# Mutating a minibinder against DnaA

The target is the chromosomal replication initiator protein DnaA from Actinomycetota, possibly just one domain of it.

Target sequence: MELAEIKSRWNDVLDLLERENRVAWLAFFDARLVSLNESELKLSFIDAEKLSGAHNYAQVRKDSHRHALEAAIEEIFGVSIVIITE

Starting binder sequence: MPEFLMEMHKELFEAFKRAKVFKLKEIPVAGWRGAVVVIVLLNKASKKEIKSSEKIVKNVIKEMGLKIEDFEVKPDQNDSDVIVISAIAKFIN

Predicted structure:
Amino acid sequence: MELAEIKSRWNDVLDLLERENRVAWLAFFDARLVSLNESELKLSFIDAEKLSGAHNYAQVRKDSHRHALEAAIEEIFGVSIVIITE
Amino acid sequence: MPEFLMEMHKELFEAFKRAKVFKLKEIPVAGWRGAVVVIVLLNKASKKEIKSSEKIVKNVIKEMGLKIEDFEVKPDQNDSDVIVISAIAKFIN
């Protein structure tokens, strides 16, 4: 599976995540997809770092929230993807 | 938009402070597809404290000129001691 395939349906992934776990969605909604290598999808949050402490995105990216995103990806694409954050 | 999100957070925080809601854990606020998403996390809050907090969230959102499109209150999926109050709101035309 190619990065472009994930990008083409990323909004579907985010919509599913928002419906199932709005807190996990909040942790990942502004991610930029950097690369996909050997089932490891790398995300970047460069825009989130520009927001002040009122938006504490880095502190809400817990293992359970990352696992919820991984589950949403698997539901849409039918493959296991591991999320790596920069 | 970031300035509005910071002001929303400030108004919510001050409203919770005035109401002496000590179970308040965190108030994430974000923009999403033209809407404002507000989340409030309460730790070990009683049913009365939860209801009071719901009112605070709704009142601040409305006072800042937004219409609530979706409102949820449920336990966090990974920590049953944490109650998640969430709202999706849009600006009134």

Every structure and effect here is computed, and none has been confirmed by experiment.

## Design 1: Arginine in place of Ile39

We test arginine in place of Ile39, on the binder's second strand. Predicted verdict: a loss. Neither version has a reliable pose on the target, so contacts cannot explain it. The swap does trade a hydrophobic, strand-friendly side chain for a long, charged one. The starting binder remains the parent sequence.

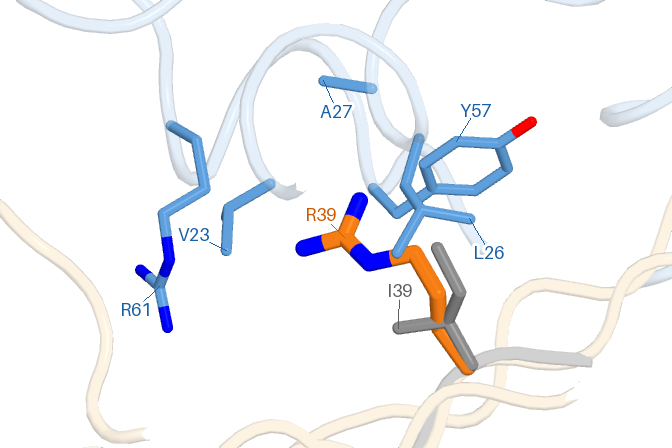
Arginine (orange) in place of Ile39 (gray), with the old binder laid onto the new pose and target residues including Val23, Leu26 and Tyr57 in blue. Dashes in these pictures mark polar contacts in a single prediction; the text goes by what most predictions agree on, which may be fewer bonds.

## Design 2: Isoleucine in place of Met6

If we introduce isoleucine in place of Met6, in the binder's first helix, predicted binding holds about steady. Both residues are hydrophobic, and the isoleucine makes no consistent contact with the target, which may be why it matters little. The mutation is not carried forward.

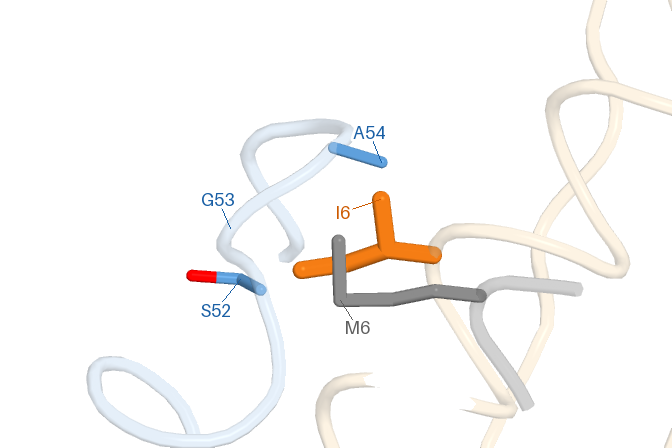
Isoleucine in place of Met6, with target Ser52, Gly53 and Ala54.

## Design 3: Tryptophan in place of Ala30

For this binder, tryptophan in place of Ala30, on the first strand, is predicted to hinder binding. A large ring may be hard to fit where a methyl group sat, but without a trustworthy pose for either version that is a guess. Ala30 stays.

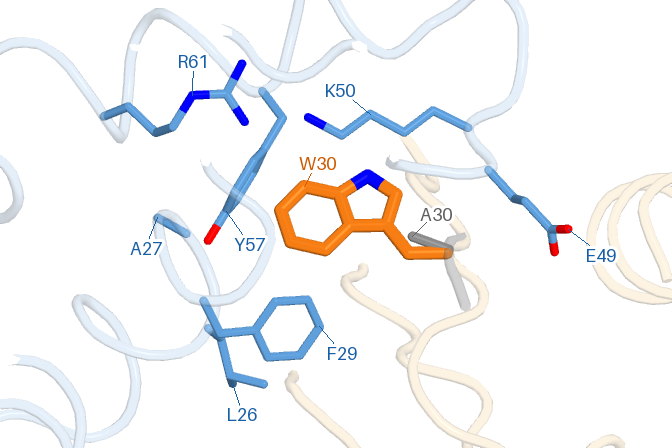
Tryptophan in place of Ala30, with the old binder overlaid on the new pose and target residues including Leu26, Phe29 and Tyr57.

## Design 4: Glutamine in place of Val29

With glutamine in place of Val29, on the binder's first strand, modelled binding is weaker than for the parent sequence. Docking is uncertain before and after. Valine's branched side chain suits strands, so the cost could lie in the binder's own fold.

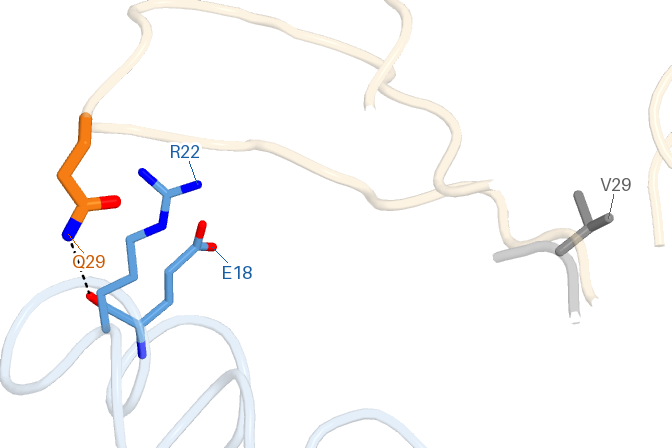
Glutamine in place of Val29, with the old binder overlaid on the new pose and target Glu18 and Arg22.

## Design 5: Glutamate in place of Trp32

Glutamate in place of Trp32, on the binder's first strand, reduces predicted target engagement relative to the parent sequence. A broad aromatic surface gives way to a negative charge, though there is no dependable pose to show what that does at the interface.

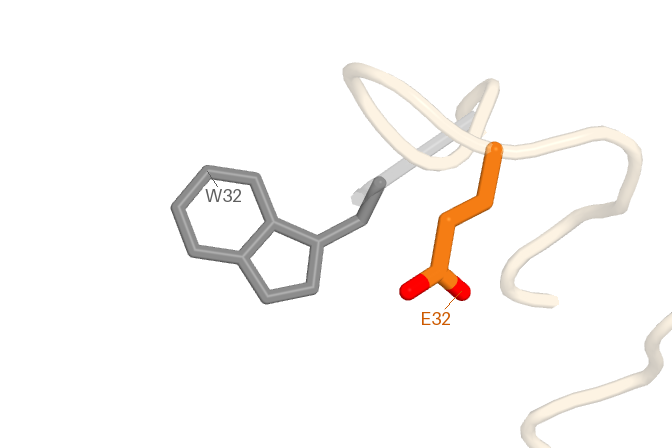
Glutamate in place of Trp32, with the old binder overlaid on the new pose and no target residue near enough to draw.

## Design 6: Serine in place of Asp70

We test serine in place of Asp70, on the binder's third strand. Predicted verdict: a loss. The mutation removes a negative charge, but both poses are too uncertain to identify a partner for it on the target.

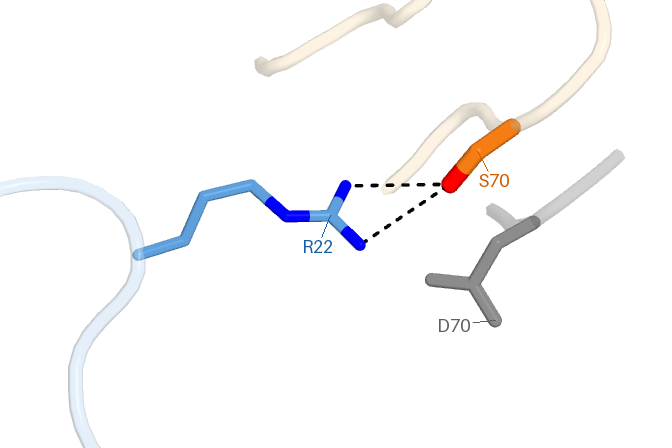
Serine in place of Asp70, with target Arg22.

## Design 7: Glutamine in place of Asp70

If we introduce glutamine in place of Asp70, the prediction is looser binding. Again there are no reliable contacts to read. A short and a long neutral polar residue both fall behind aspartate, which suggests that its charge matters. The parent sequence is still the starting binder.

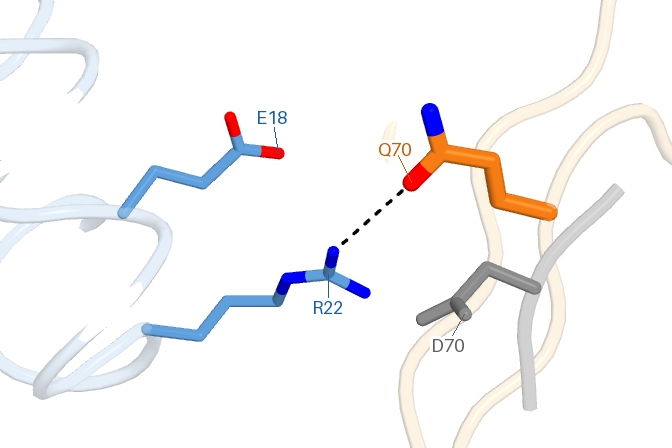
Glutamine in place of Asp70, with target Glu18 and Arg22.

## Design 8: Arginine in place of Ile88

For this binder, arginine in place of Ile88, on the fourth strand, is predicted to help binding. The parent sequence has no settled placement, whereas this design docks with Arg88 forming a salt bridge to target Glu18. Isoleucine cannot make such a charge pair, so the bridge plausibly helps position the binder. Arg88 also lies near the positive charge of target Arg22, apparently at a tolerable cost. This design becomes the parent sequence.

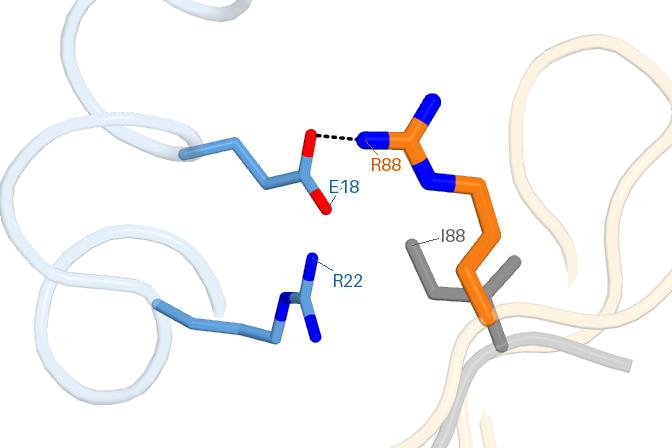
Arginine in place of Ile88, with target Glu18 and Arg22.

## Design 9: Tyrosine in place of Pro28

With tyrosine in place of Pro28, on the binder's first strand, modelled binding is stronger than for the parent sequence. Proline rests against target Leu26 and Tyr57, while tyrosine lies against Leu26 and Val60. The binder also repositions, bringing its His9 against target His55.

An aromatic ring offers this hydrophobic patch more surface, and replacing proline restores a backbone NH to the strand. Either could contribute, as could the new pose. Tyr28 joins Arg88 in the parent sequence.

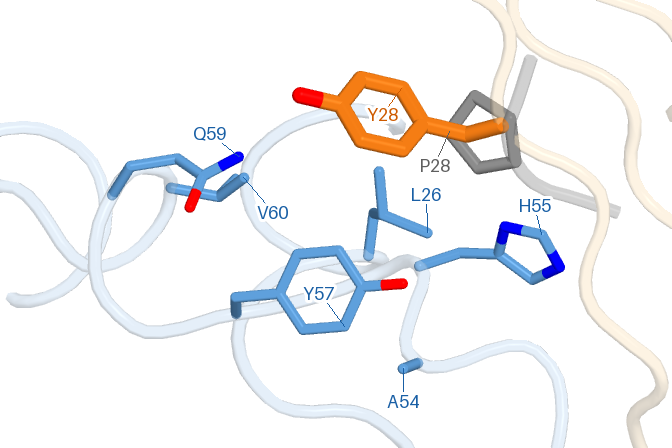
Tyrosine in place of Pro28, with target residues including Leu26, His55, Tyr57 and Val60.

## Design 10: Serine in place of Glu72

Serine in place of Glu72, on the binder's third strand, reduces predicted target engagement relative to the parent sequence. Glutamate only grazes target Arg22, and serine has no lasting contact at all. Elsewhere, binder Trp32 loses its packing against target Asp15. Opposite charges attract even without close contact, so Glu72 may contribute more than its light touch suggests.

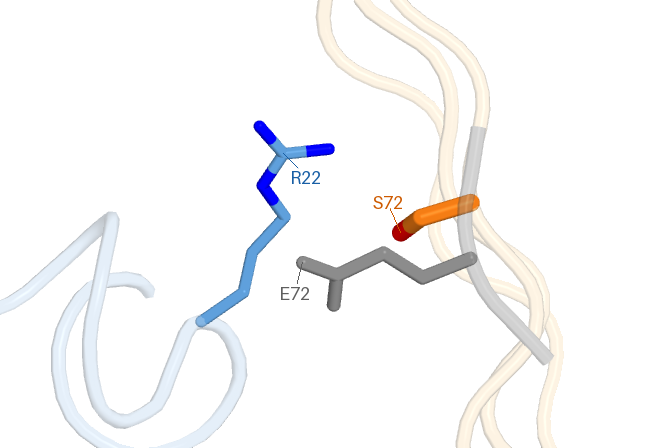
Serine in place of Glu72, with target Arg22.

## Design 11: Leucine in place of Asp70

We test leucine in place of Asp70. Predicted verdict: a loss. In the current parent sequence, Asp70 forms a salt bridge with target Arg22, which leucine merely brushes.

The pose changes too. Binder Glu72 picks up a bridge to Arg22, binder Arg88 moves clear of that like charge, and binder Arg33 hydrogen-bonds to target Asn11, while binder Trp32 leaves target Asp15. The gains seem not to make up for removing the aspartate.

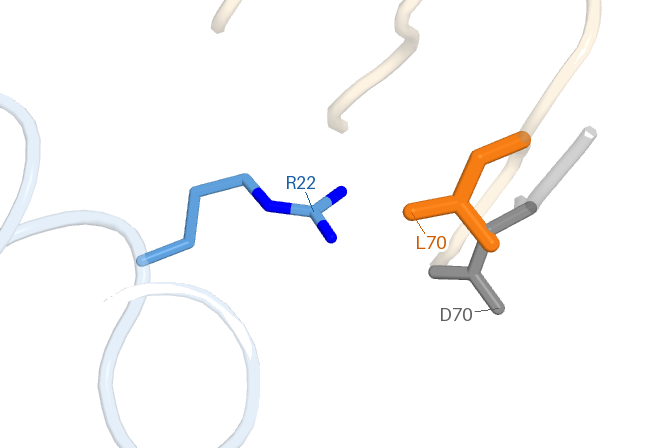
Leucine in place of Asp70, with target Arg22.

## Design 12: Glutamine in place of Asp70, with Tyr28 and Arg88 present

If we introduce glutamine in place of Asp70 on this background, we see looser predicted binding. The salt bridge to target Arg22 dwindles to a glancing contact. As the binder shifts, its Arg33 hydrogen-bonds to target Asn11 and its Gln77 engages target Asn21 and the Glu20 backbone, but its Trp32 loses target Asp15. Glutamine can hydrogen-bond yet carries no charge, so the likely lesson is that polarity alone is insufficient here.

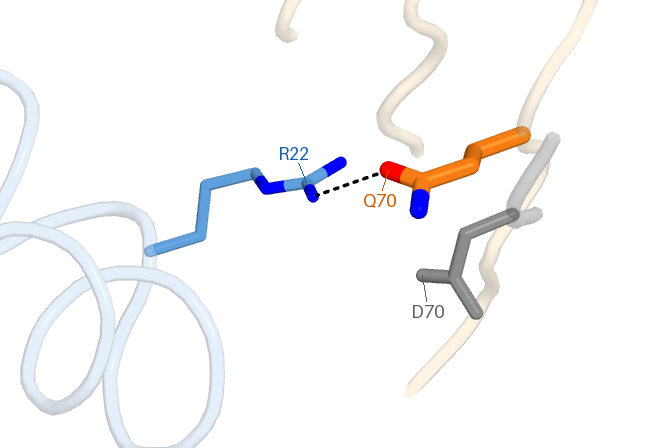
Glutamine in place of Asp70, drawn with target Arg22.

## Design 13: Asparagine in place of Ile39

For this binder, asparagine in place of Ile39 is expected to hinder binding. Both side chains sit against target Arg22 and Leu26, but a polar amide is probably a poorer match for leucine and the aliphatic stem of arginine.

The binder moves, giving up the contacts from its Asp70, Gln77 and Trp32 to target Arg22, Asn21 and Asp15, respectively. New ones run from its Arg33, Glu72 and Asp76 to target Asn11, Arg22 and Val23. Together with design 1, this suggests that position 39 needs a hydrophobic residue.

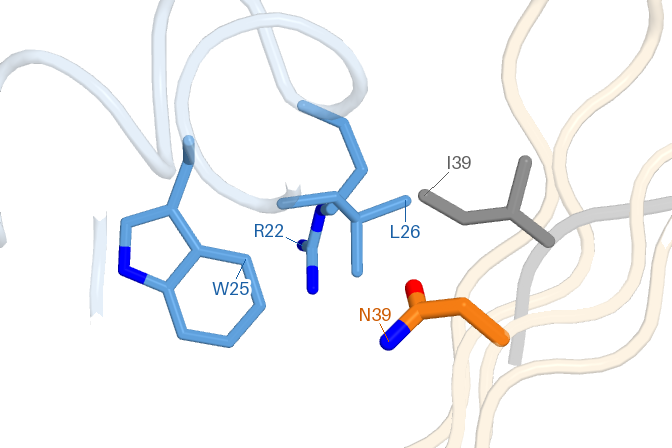
Asparagine in place of Ile39, with target Arg22, Trp25 and Leu26.

## Design 14: Aspartate in place of Glu72

With aspartate in place of Glu72, computed binding is weaker than for the parent sequence. The charge is preserved, but the faint contact with target Arg22 disappears. Binder Trp32 and Arg33 lose their packing against target Asp15 and Asn11, while binder Gln77 gains some against target Asn21. Aspartate and serine are both shorter than glutamate, so reach appears to matter.

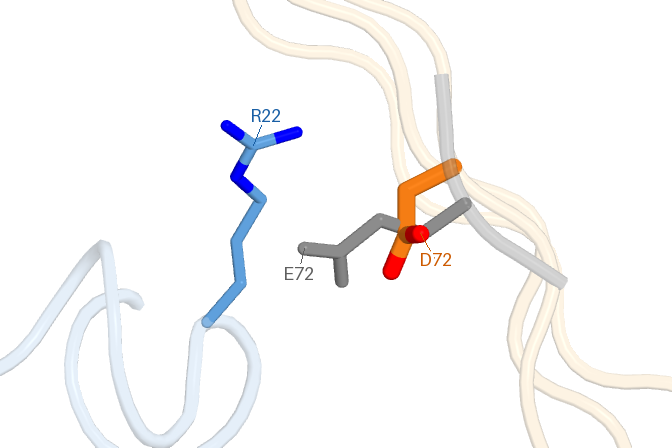
Aspartate in place of Glu72, with target Arg22.

## Design 15: Leucine in place of Tyr28

Leucine in place of Tyr28 lowers predicted target engagement relative to the parent sequence. Leucine keeps the contact with target Leu26 but not Val60, suggesting that it is too small to span the patch. Binder Lys25 also comes near the like charge of target Lys62, and binder Trp32 and Arg33 lose packing against target Asp15 and Asn11. Extra contacts from binder Gln77 to target Glu20 and Asn21 apparently do not compensate. Tyr28 stays.

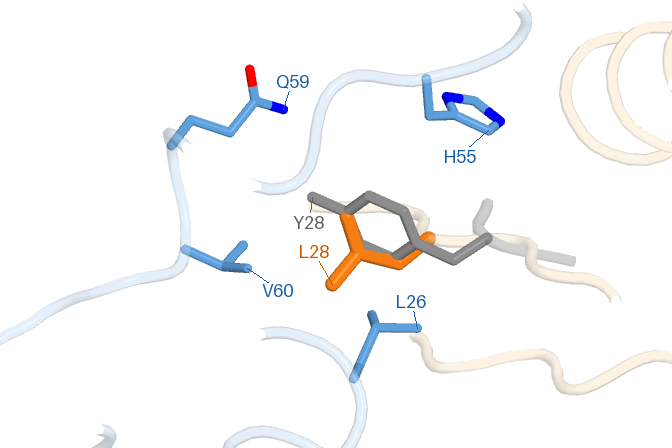
Leucine in place of Tyr28, with target Leu26, His55, Gln59 and Val60.

## Design 16: Arginine in place of His9 and glutamate in place of Gln77

We test arginine in place of His9, in the binder's first helix, together with glutamate in place of Gln77, in a loop. Predicted verdict: a gain.

Arg9 leans on target His55, as histidine does in the parent sequence. Glu77 keeps glutamine's hydrogen bond to target Asn21, adds one to His65, and nestles against Ser64 and His65. A carboxylate is a good acceptor for such a cluster of donors. Elsewhere, binder Asn78 meets target Lys62 and binder Arg33 meets target Asp15.

Binder Trp32 loses target Asp15 and Phe29, so losing Asp15 is unlikely to explain the earlier setbacks by itself. Contacts change more at position 77 than at 9, but neither mutation is tested alone, so the credit belongs to the pair. Both enter the parent sequence.

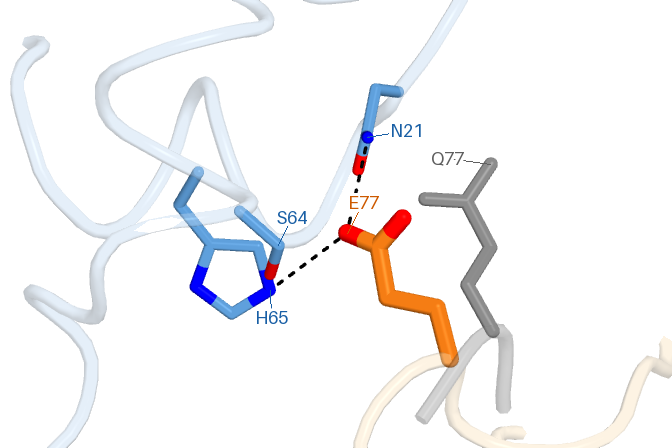
Glutamate in place of Gln77, with target Asn21, Ser64 and His65.

## Design 17: Isoleucine in place of Val37

If we introduce isoleucine in place of Val37, on the binder's second strand, the prediction is tighter binding. Valine contacts target Arg22 and Trp25, and isoleucine keeps both while also reaching Glu18. Its extra carbon probably fills space along the target helix while preserving the branching that suits a strand. Binder Ala30 now meets target Trp25, and target Asn11 gains packing from binder Trp32 and a hydrogen bond to its backbone from binder Arg33. The mutation is kept.

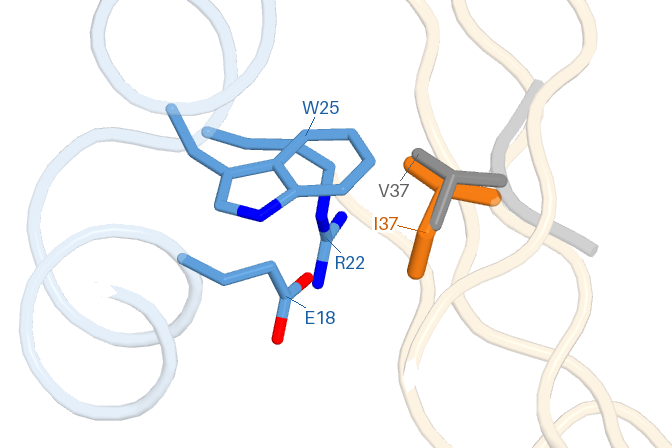
Isoleucine in place of Val37, with target Glu18, Arg22 and Trp25.

## The best design and what the target wants

Design 17 is the best overall, with predicted binding far better than the starting binder's. It carries the new residues Arg9, Tyr28, Ile37, Glu77 and Arg88.

Final binder sequence: MPEFLMEMRKELFEAFKRAKVFKLKEIYVAGWRGAVIVIVLLNKASKKEIKSSEKIVKNVIKEMGLKIEDFEVKPDENDSDVIVISARAKFIN

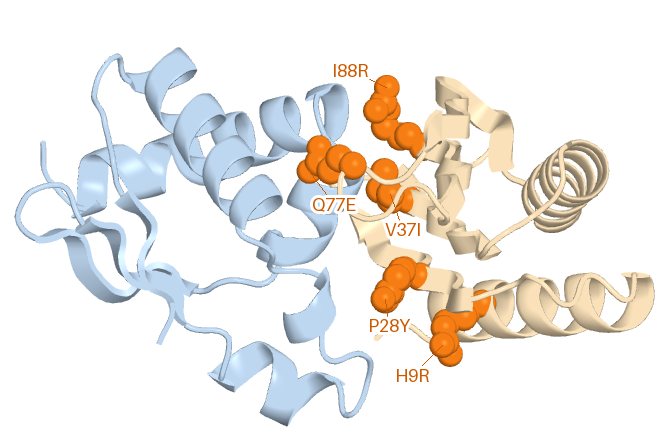
The whole final complex, with the target pale blue, the binder pale orange and the side chains that differ from the start as orange spheres.

The predictions favor complementary charges around target Arg22 and Glu18. In the final design, binder Asp70 and Glu72 both form salt bridges to Arg22, binder Ser86 hydrogen-bonds to it, and binder Arg88 pairs with Glu18.

Beside these charges, they favor well-fitted hydrophobic side chains. Binder Ile37 and Ile39 together cover target Glu18, Arg22, Trp25 and Leu26, and the small Ala30 fits against target Trp25 and Phe29. Aromatics extend the surface, with binder Tyr28 on target Leu26, His55, Tyr57 and Val60, and binder Trp32 on target Asn11, Leu14, Asp15 and Trp25.

Polar loop residues appear to suit the remaining surface. Binder Glu77 and Asn78 hydrogen-bond to target Ser64 and His65, with Glu77 also reaching Asn21, although its benefit is seen only alongside binder Arg9.

The predictions argue against neutralizing binder position 70, shortening 72, making 29 or 39 polar, putting a bulky ring at 30, or giving up the aromatic side chains at 28 and 32.